# Designing a nanobody against transcription initiation factor IIE alpha

The target is the alpha subunit of transcription initiation factor IIE from Halostagnicola, possibly a single domain of it: MSTASHDRAVPEQAFSGVSELESSKAKLVYLALLVTEEATTTELQRMLDLPKLTLLPILTSLVHQDLAQCTEDGYACQ

The starting nanobody, numbered sequentially rather than by an antibody scheme, is: QVQLQESGGGLVQAGGSLRLSCAASGNIDKILFWGWYRQAPGKEREFVAAIDDDGGTNYADSVKGRFTISRDNAKNTVYLQMNSLKPEDTAVYYCASLDYAYWGQGTQVTVSS

In silico complex, binder last:
Amino acid sequence: MSTASHDRAVPEQAFSGVSELESSKAKLVYLALLVTEEATTTELQRMLDLPKLTLLPILTSLVHQDLAQCTEDGYACQ
Amino acid sequence: QVQLQESGGGLVQAGGSLRLSCAASGNIDKILFWGWYRQAPGKEREFVAAIDDDGGTNYADSVKGRFTISRDNAKNTVYLQMNSLKPEDTAVYYCASLDYAYWGQGTQVTVSS
Repeated sequence: MSTASHDRAVPEQAFSGVSELESSKAKLVYLALLVTEEATTTELQRMLDLPKLTLLPILTSLVHQDLAQCTEDGYACQ
Repeated sequence: QVQLQESGGGLVQAGGSLRLSCAASGNIDKILFWGWYRQAPGKEREFVAAIDDDGGTNYADSVKGRFTISRDNAKNTVYLQMNSLKPEDTAVYYCASLDYAYWGQGTQVTVSS
């Protein structure tokens, strides 16, 4: 039983997004969102050992590229 | 809703300086983290600088030592002082509220050789 036709094609977008990222830290943040599907800023900081001044700009760039989206409590892969 | 507007862009010779401003208006919640980004034609929008509510900063390697981010909380404004400009700095510059991923409309900076 397939339900995939109306779901977002996140896996294809995710692969393209990773190949387009120029920073090792940006790739790590993106991959962390892929693994967790959704995470708070605090959870991402703890997982990746990154300060907010490094993490937030990366997340904002990922949202701009449609690779992530803001949620009520954090960020989710797209 | 928050609106961000950049200003201060223009044409400048290599080696010159410009100061960009970005003011927030509208129904403003406190902005704790500001950012500047830039986008050259045909390229991805790239990070330039960020500042937190304590005055801590982070810069892209390509601009360290040349650009300085600062803020004036009373005016809900962030600034980018750009010194020793190079033609490679030519881009549209965007400010952002990193708290909510809000973006300004951009201001063009053109550095001629």

All structures and binding effects here are computed predictions, not laboratory measurements.

## The loops facing the target

The first trial puts histidine in place of the binder's Gly56, in CDR2, and serine in place of Asp99, in CDR3. The old residues graze target Leu53 and Tyr75, respectively. In silico, the pair should sharply lower affinity relative to the starting design, our reference. No reliable bound pose emerges, and such faint original contacts don't explain why.

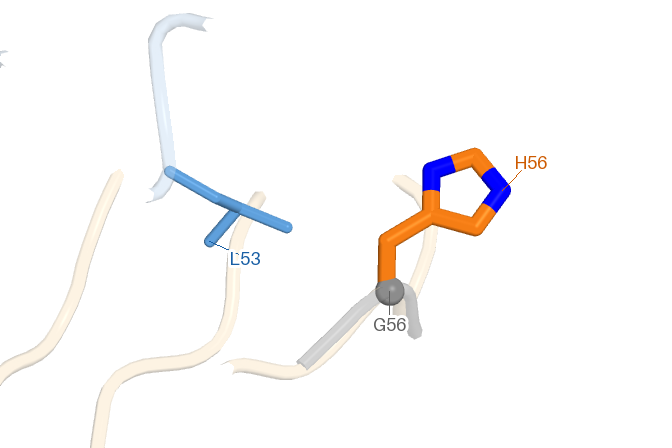
Histidine in place of Gly56, overlaid on the reference pose near target Leu53, with the old residue gray, the new orange and the target blue. Dashes in these pictures mark polar contacts in a single prediction; only those that persist from model to model count as bonds in the text.

Next come aspartate in place of Phe33 and glutamine in place of Leu98. Phe33 rests against target Lys52, Leu53 and Leu56, and Leu98 against target Leu56, Pro57 and Thr60. We'd expect binding to be much weaker than the reference's. The variant has no convincing placement, probably because polar groups make poor partners for this largely hydrophobic helix face.

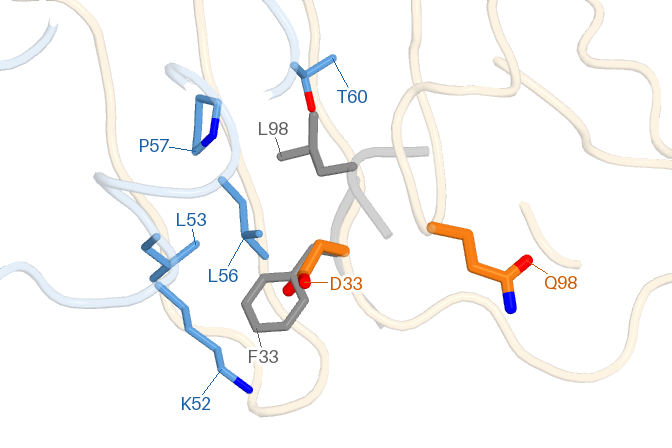
Aspartate and glutamine in place of Phe33 and Leu98, overlaid near target Lys52, Leu53, Leu56, Pro57 and Thr60.

The third trial has serine in place of Asn58 and isoleucine in place of Tyr100. Asn58 lies against target Leu53 and hydrogen-bonds to its backbone, while Tyr100 skims target Cys70. Predicted affinity stands below the reference's. The pose is uncertain, but serine may be too short to keep that hydrogen bond.

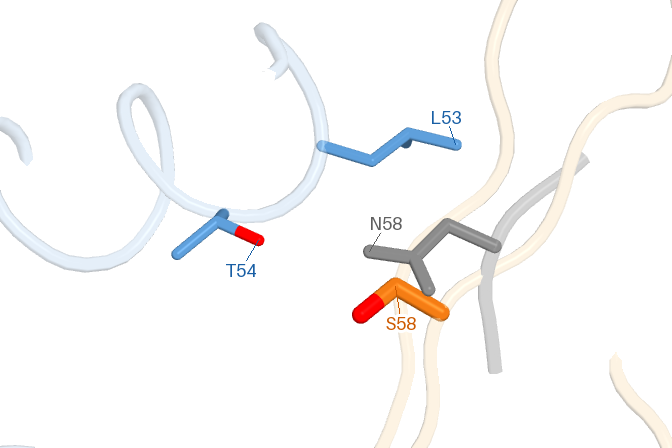
Serine in place of Asn58, beside target Leu53 and Thr54.

Valine in place of Ala50 and leucine in place of Ala101 enlarge two small side chains. Ala50 brushes target Leu53 and Pro57, and Ala101 brushes target Thr60, Val63 and Cys70. Basically, the pair pushes predicted binding steeply downward. The complex is poorly defined, perhaps because one site or both cannot fit a branched side chain.

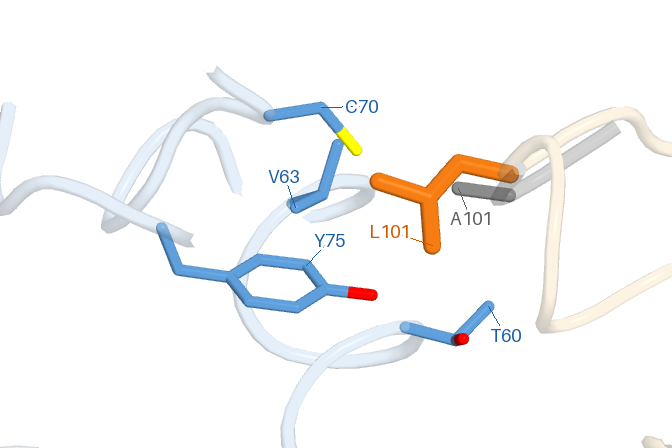
Leucine in place of Ala101, overlaid near target Thr60, Val63, Cys70 and Tyr75.

## Around the target's Leu53

Tryptophan in place of Ile51 and leucine in place of Thr57 alter two CDR2 residues that only just reach target Leu53. In silico, they should lower affinity greatly. No dependable pose results. Position 51 usually points into a nanobody's core, so tryptophan might distort the loop from within.

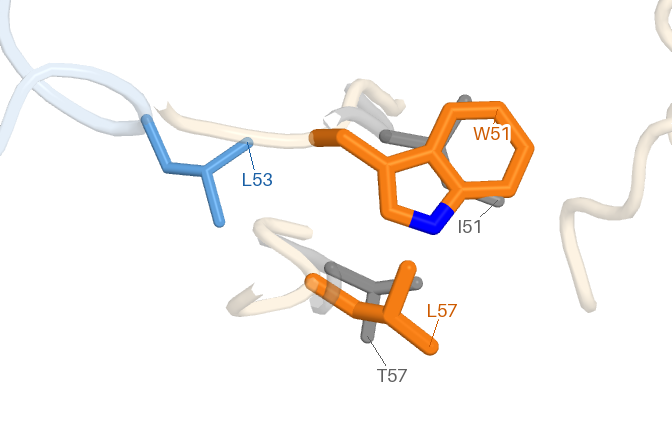
Tryptophan and leucine in place of Ile51 and Thr57, overlaid near target Leu53.

The next trial puts glutamine in place of Phe33 and valine in place of Asn58. Both originals press on target Leu53, with Asn58 also bonding to its backbone. We'd expect much weaker binding than the reference's. The binding geometry is unresolved, plausibly because glutamine gives up the aromatic ring and valine's side chain cannot hydrogen-bond.

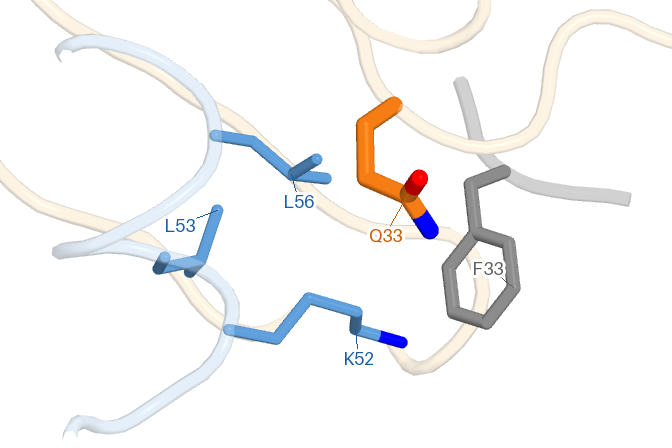
Glutamine in place of Phe33, beside target Lys52, Leu53 and Leu56.

Now tyrosine in place of Asn58, the hydrogen-bond partner of target Leu53, joins leucine in place of Ala101, which grazes target Thr60, Val63 and Cys70. Computed affinity stands far below the reference's, with no trustworthy pose. Both variants carrying Leu101 fare badly, which casts suspicion on it, though tyrosine could also break the backbone bond.

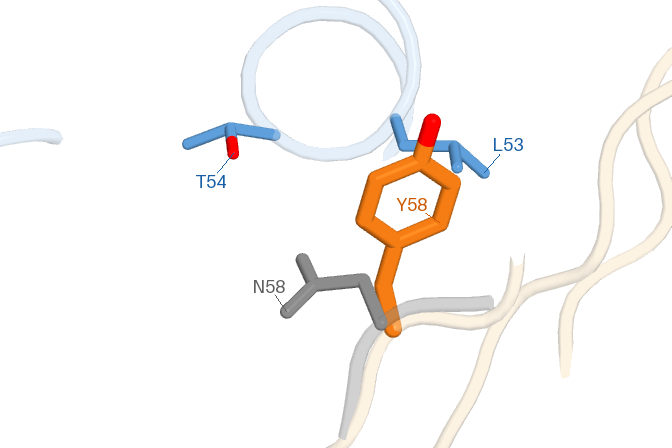
Tyrosine in place of Asn58, overlaid near target Leu53 and Thr54.

Methionine in place of Ala50 comes with tryptophan in place of Gly56. Both old residues lightly touch target Leu53, and Ala50 also skims target Pro57. Basically, this pushes modelled binding far downward. The nanobody finds no clear seat, suggesting too much bulk beside the helix.

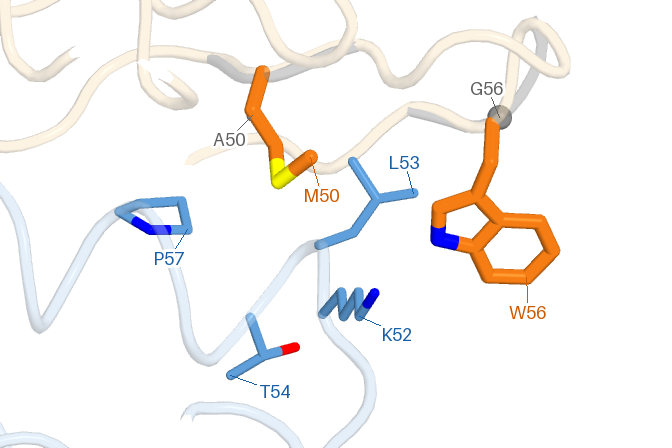
Tryptophan and methionine in place of Gly56 and Ala50, overlaid near target Lys52, Leu53, Thr54 and Pro57.

Another trial pairs tryptophan in place of Phe33 with arginine in place of Ala101. The old ring covers target Lys52, Leu53 and Leu56, while the alanine grazes target Thr60, Val63 and Cys70. In silico, affinity should drop sharply. Without a credible pose, we can only infer that the larger ring, the long charged chain or both fit poorly.

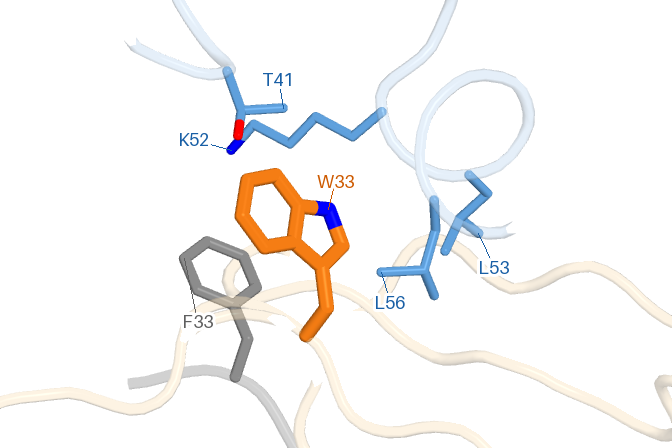
Tryptophan in place of Phe33, with target Thr41, Lys52, Leu53 and Leu56.

## The edges of CDR2 and CDR3

Asparagine in place of Gly56 and arginine in place of Tyr100 change residues that brush target Leu53 and Cys70, respectively. We'd expect binding to be stronger than the reference's, and this variant becomes the new reference. Asn56 still only grazes target Leu53, and Arg100 holds no lasting contact, so the contacts leave the gain unexplained.

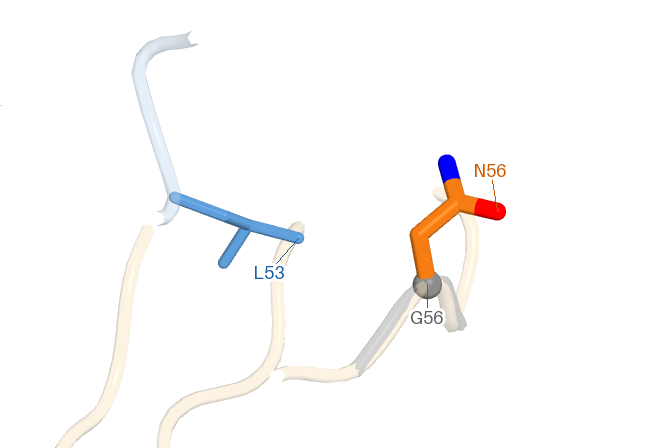
Asparagine in place of Gly56 near target Leu53, with the old binder overlaid on the new pose.

From there, a trial puts serine in place of Asp99 and isoleucine in place of Arg100. Neither old residue consistently touches the target in this reference. Predicted affinity stands far below the reference's, and the pose is unreliable. Both new residues have appeared in earlier losing pairs, so one or both may disturb the shape of CDR3.

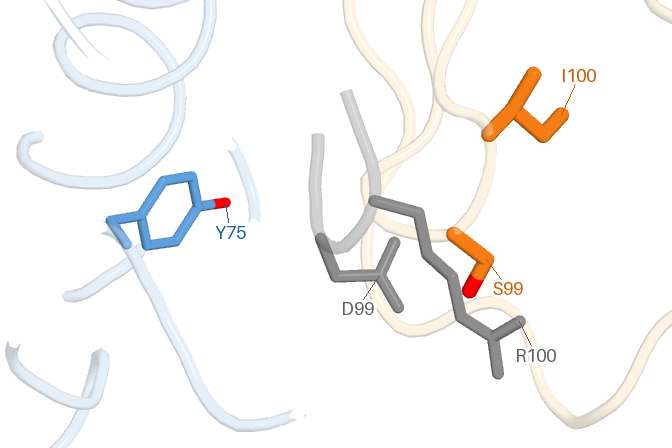
Isoleucine and serine in place of Arg100 and Asp99, overlaid near target Tyr75.

Back in CDR2, leucine in place of Asp52 accompanies tyrosine in place of Thr57. Asp52 sits against target Leu53, which Thr57 scarcely reaches. Basically, the pair pushes predicted binding steeply downward, leaving no settled pose. Leucine looks like a natural partner for leucine, but aspartate may be supporting the CDR2 turn through hydrogen bonds.

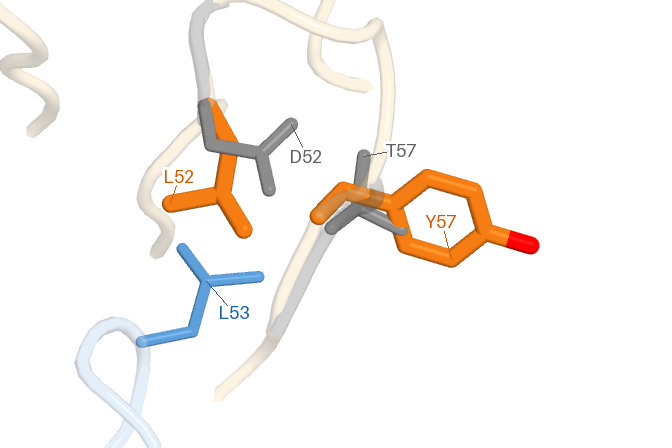
Leucine and tyrosine in place of Asp52 and Thr57, overlaid near target Leu53.

The same neighbors of target Leu53 change again, with tryptophan in place of Asp52 and alanine in place of Thr57. In silico, this should lower affinity greatly. The complex is again ill defined. Losing aspartate may be the common cause, but every variant replacing Thr57 also suffers, so the two effects can't be separated.

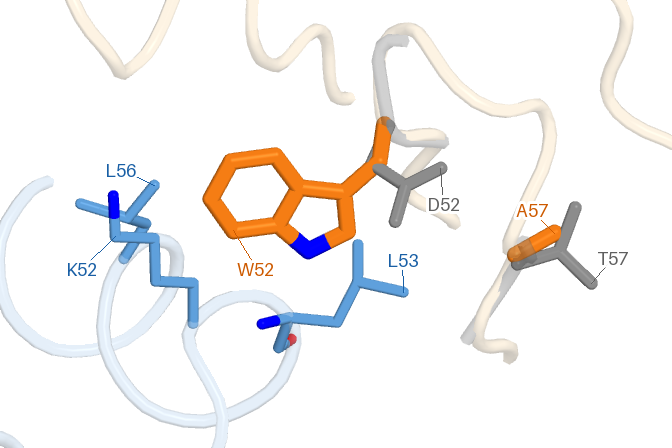
Tryptophan and alanine in place of Asp52 and Thr57, overlaid near target Lys52, Leu53 and Leu56.

## CDR1 and CDR3 along the helix and strand

Next are lysine in place of Leu32 and tyrosine in place of Phe33. Leu32 has no stable target contact, while Phe33 lies on target Lys52, Leu53 and Leu56. We'd expect stronger binding than the reference's, and both substitutions carry forward. Tyr33 keeps the same partners, and Lys32 stays uninvolved. Tyrosine probably preserves the ring's fit, but the gain could come from its hydroxyl or from a more polar surface at position 32.

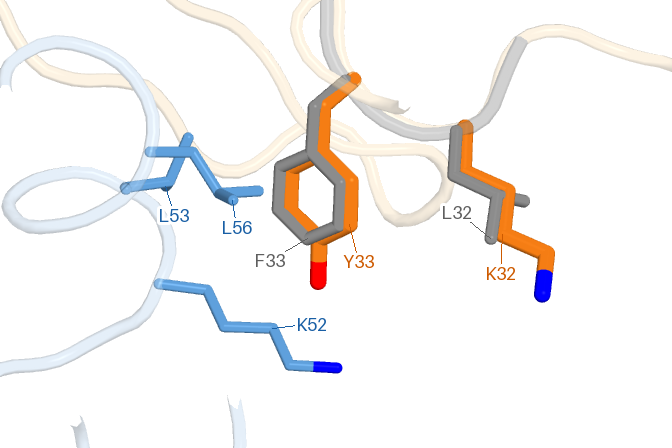
Tyrosine and lysine in place of Phe33 and Leu32, with target Lys52, Leu53 and Leu56.

Tyrosine in place of Trp34 comes with proline in place of Ala101. Trp34 makes no regular target contact, and Ala101 by now rests on target Thr60 and Val63. Computed affinity stands above the reference's, making this the new reference. Pro101 keeps those partners and adds target Cys70, which binder Arg100 now also meets. Proline's compact ring may steady CDR3 against the target, although Tyr34, without a lasting contact itself, could help indirectly.

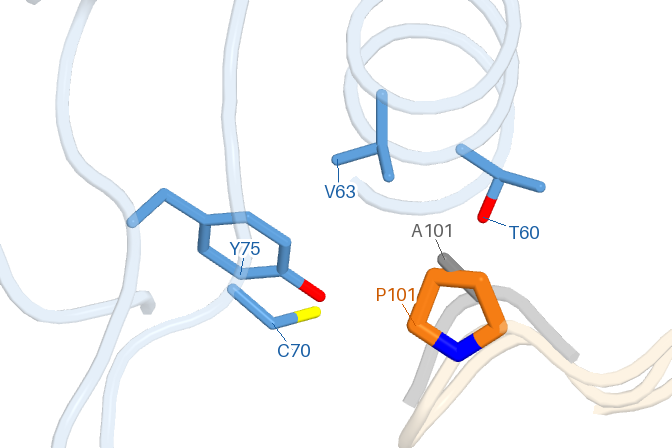
Proline in place of Ala101, beside target Thr60, Val63, Cys70 and Tyr75.

Nearby, a trial puts valine in place of Leu98 and proline in place of Asp99. Leu98 covers target Leu56, Pro57 and Thr60, and Asp99 now skims target Leu56 and Tyr75. Basically, these push expected binding far downward. No firm pose emerges. Valine may fall short of the helix, and proline here may bend the loop unfavorably.

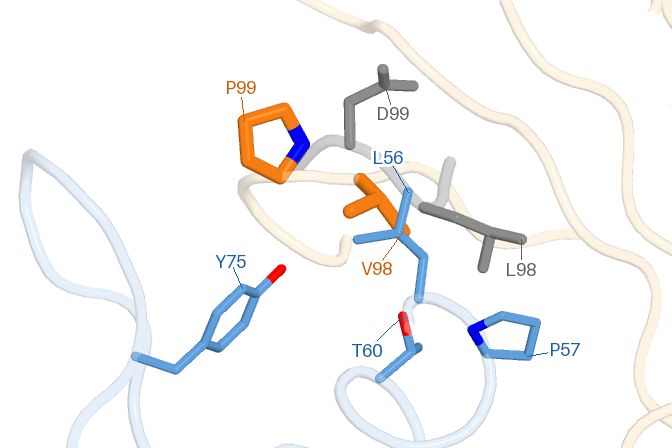
Valine and proline in place of Leu98 and Asp99, overlaid near target Leu56, Pro57, Thr60 and Tyr75.

Another trial puts lysine in place of both Arg100 and Pro101. Arg100 leans on target Cys70 and hydrogen-bonds to the backbone of target Thr71, while Pro101 meets target Thr60, Val63 and Cys70. In silico, the pair should lower affinity. Lys100 has no persistent contact. Lys101 lies against target Cys70 and Tyr75 and hydrogen-bonds to the latter, which apparently does not repay the lost helix packing and backbone bond.

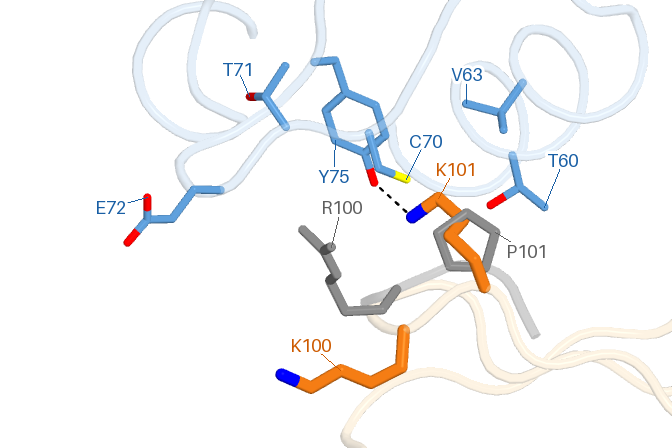
Lysines in place of Arg100 and Pro101, with target Thr60, Val63, Cys70, Thr71, Glu72 and Tyr75.

## The whole interface

The best design carries Lys32, Tyr33, Tyr34, Asn56, Arg100 and Pro101. It has a confidently modelled interface and is predicted to bind far better than the starting nanobody.

Its sequence is: QVQLQESGGGLVQAGGSLRLSCAASGNIDKIKYYGWYRQAPGKEREFVAAIDDDGNTNYADSVKGRFTISRDNAKNTVYLQMNSLKPEDTAVYYCASLDRPYWGQGTQVTVSS

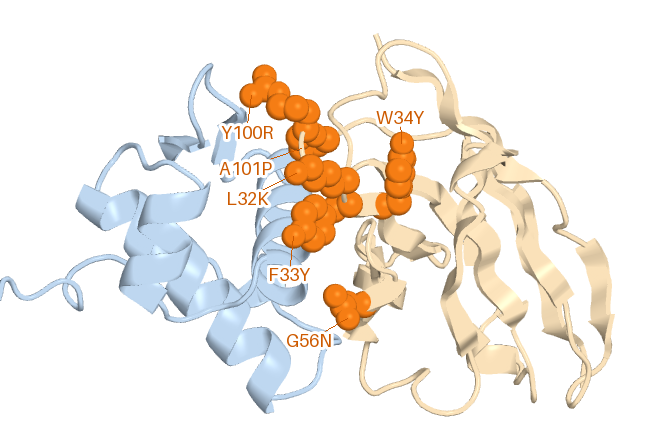
The final complex, with the target pale blue, the binder pale orange and side chains that differ from the start as orange spheres.

The predictions favor a binder that covers the target helix from Lys52 to His64 with well-sized, mostly nonpolar surfaces. That means tyrosine or phenylalanine at binder position 33 and leucine at 98, with polar Asp52 and hydrogen-bonding Asn58 kept beside target Leu53. The framework, unchanged throughout, also carries the interface: binder Tyr37 and Phe47 meet target Pro57, while binder Arg45 and Trp103 meet target His64. Toward the target's Cys70 strand, the favored pairing is a compact proline at binder position 101 and an arginine at 100 that reaches the backbone of target Thr71.

Because substitutions always come in pairs, the warnings apply to combinations. The predictions disfavor variants that add hydrophobic bulk to CDR2, trade the ring at 33 for tryptophan or a nonaromatic polar group, replace Leu98 or Asp99, or put leucine or a long charged side chain at 101.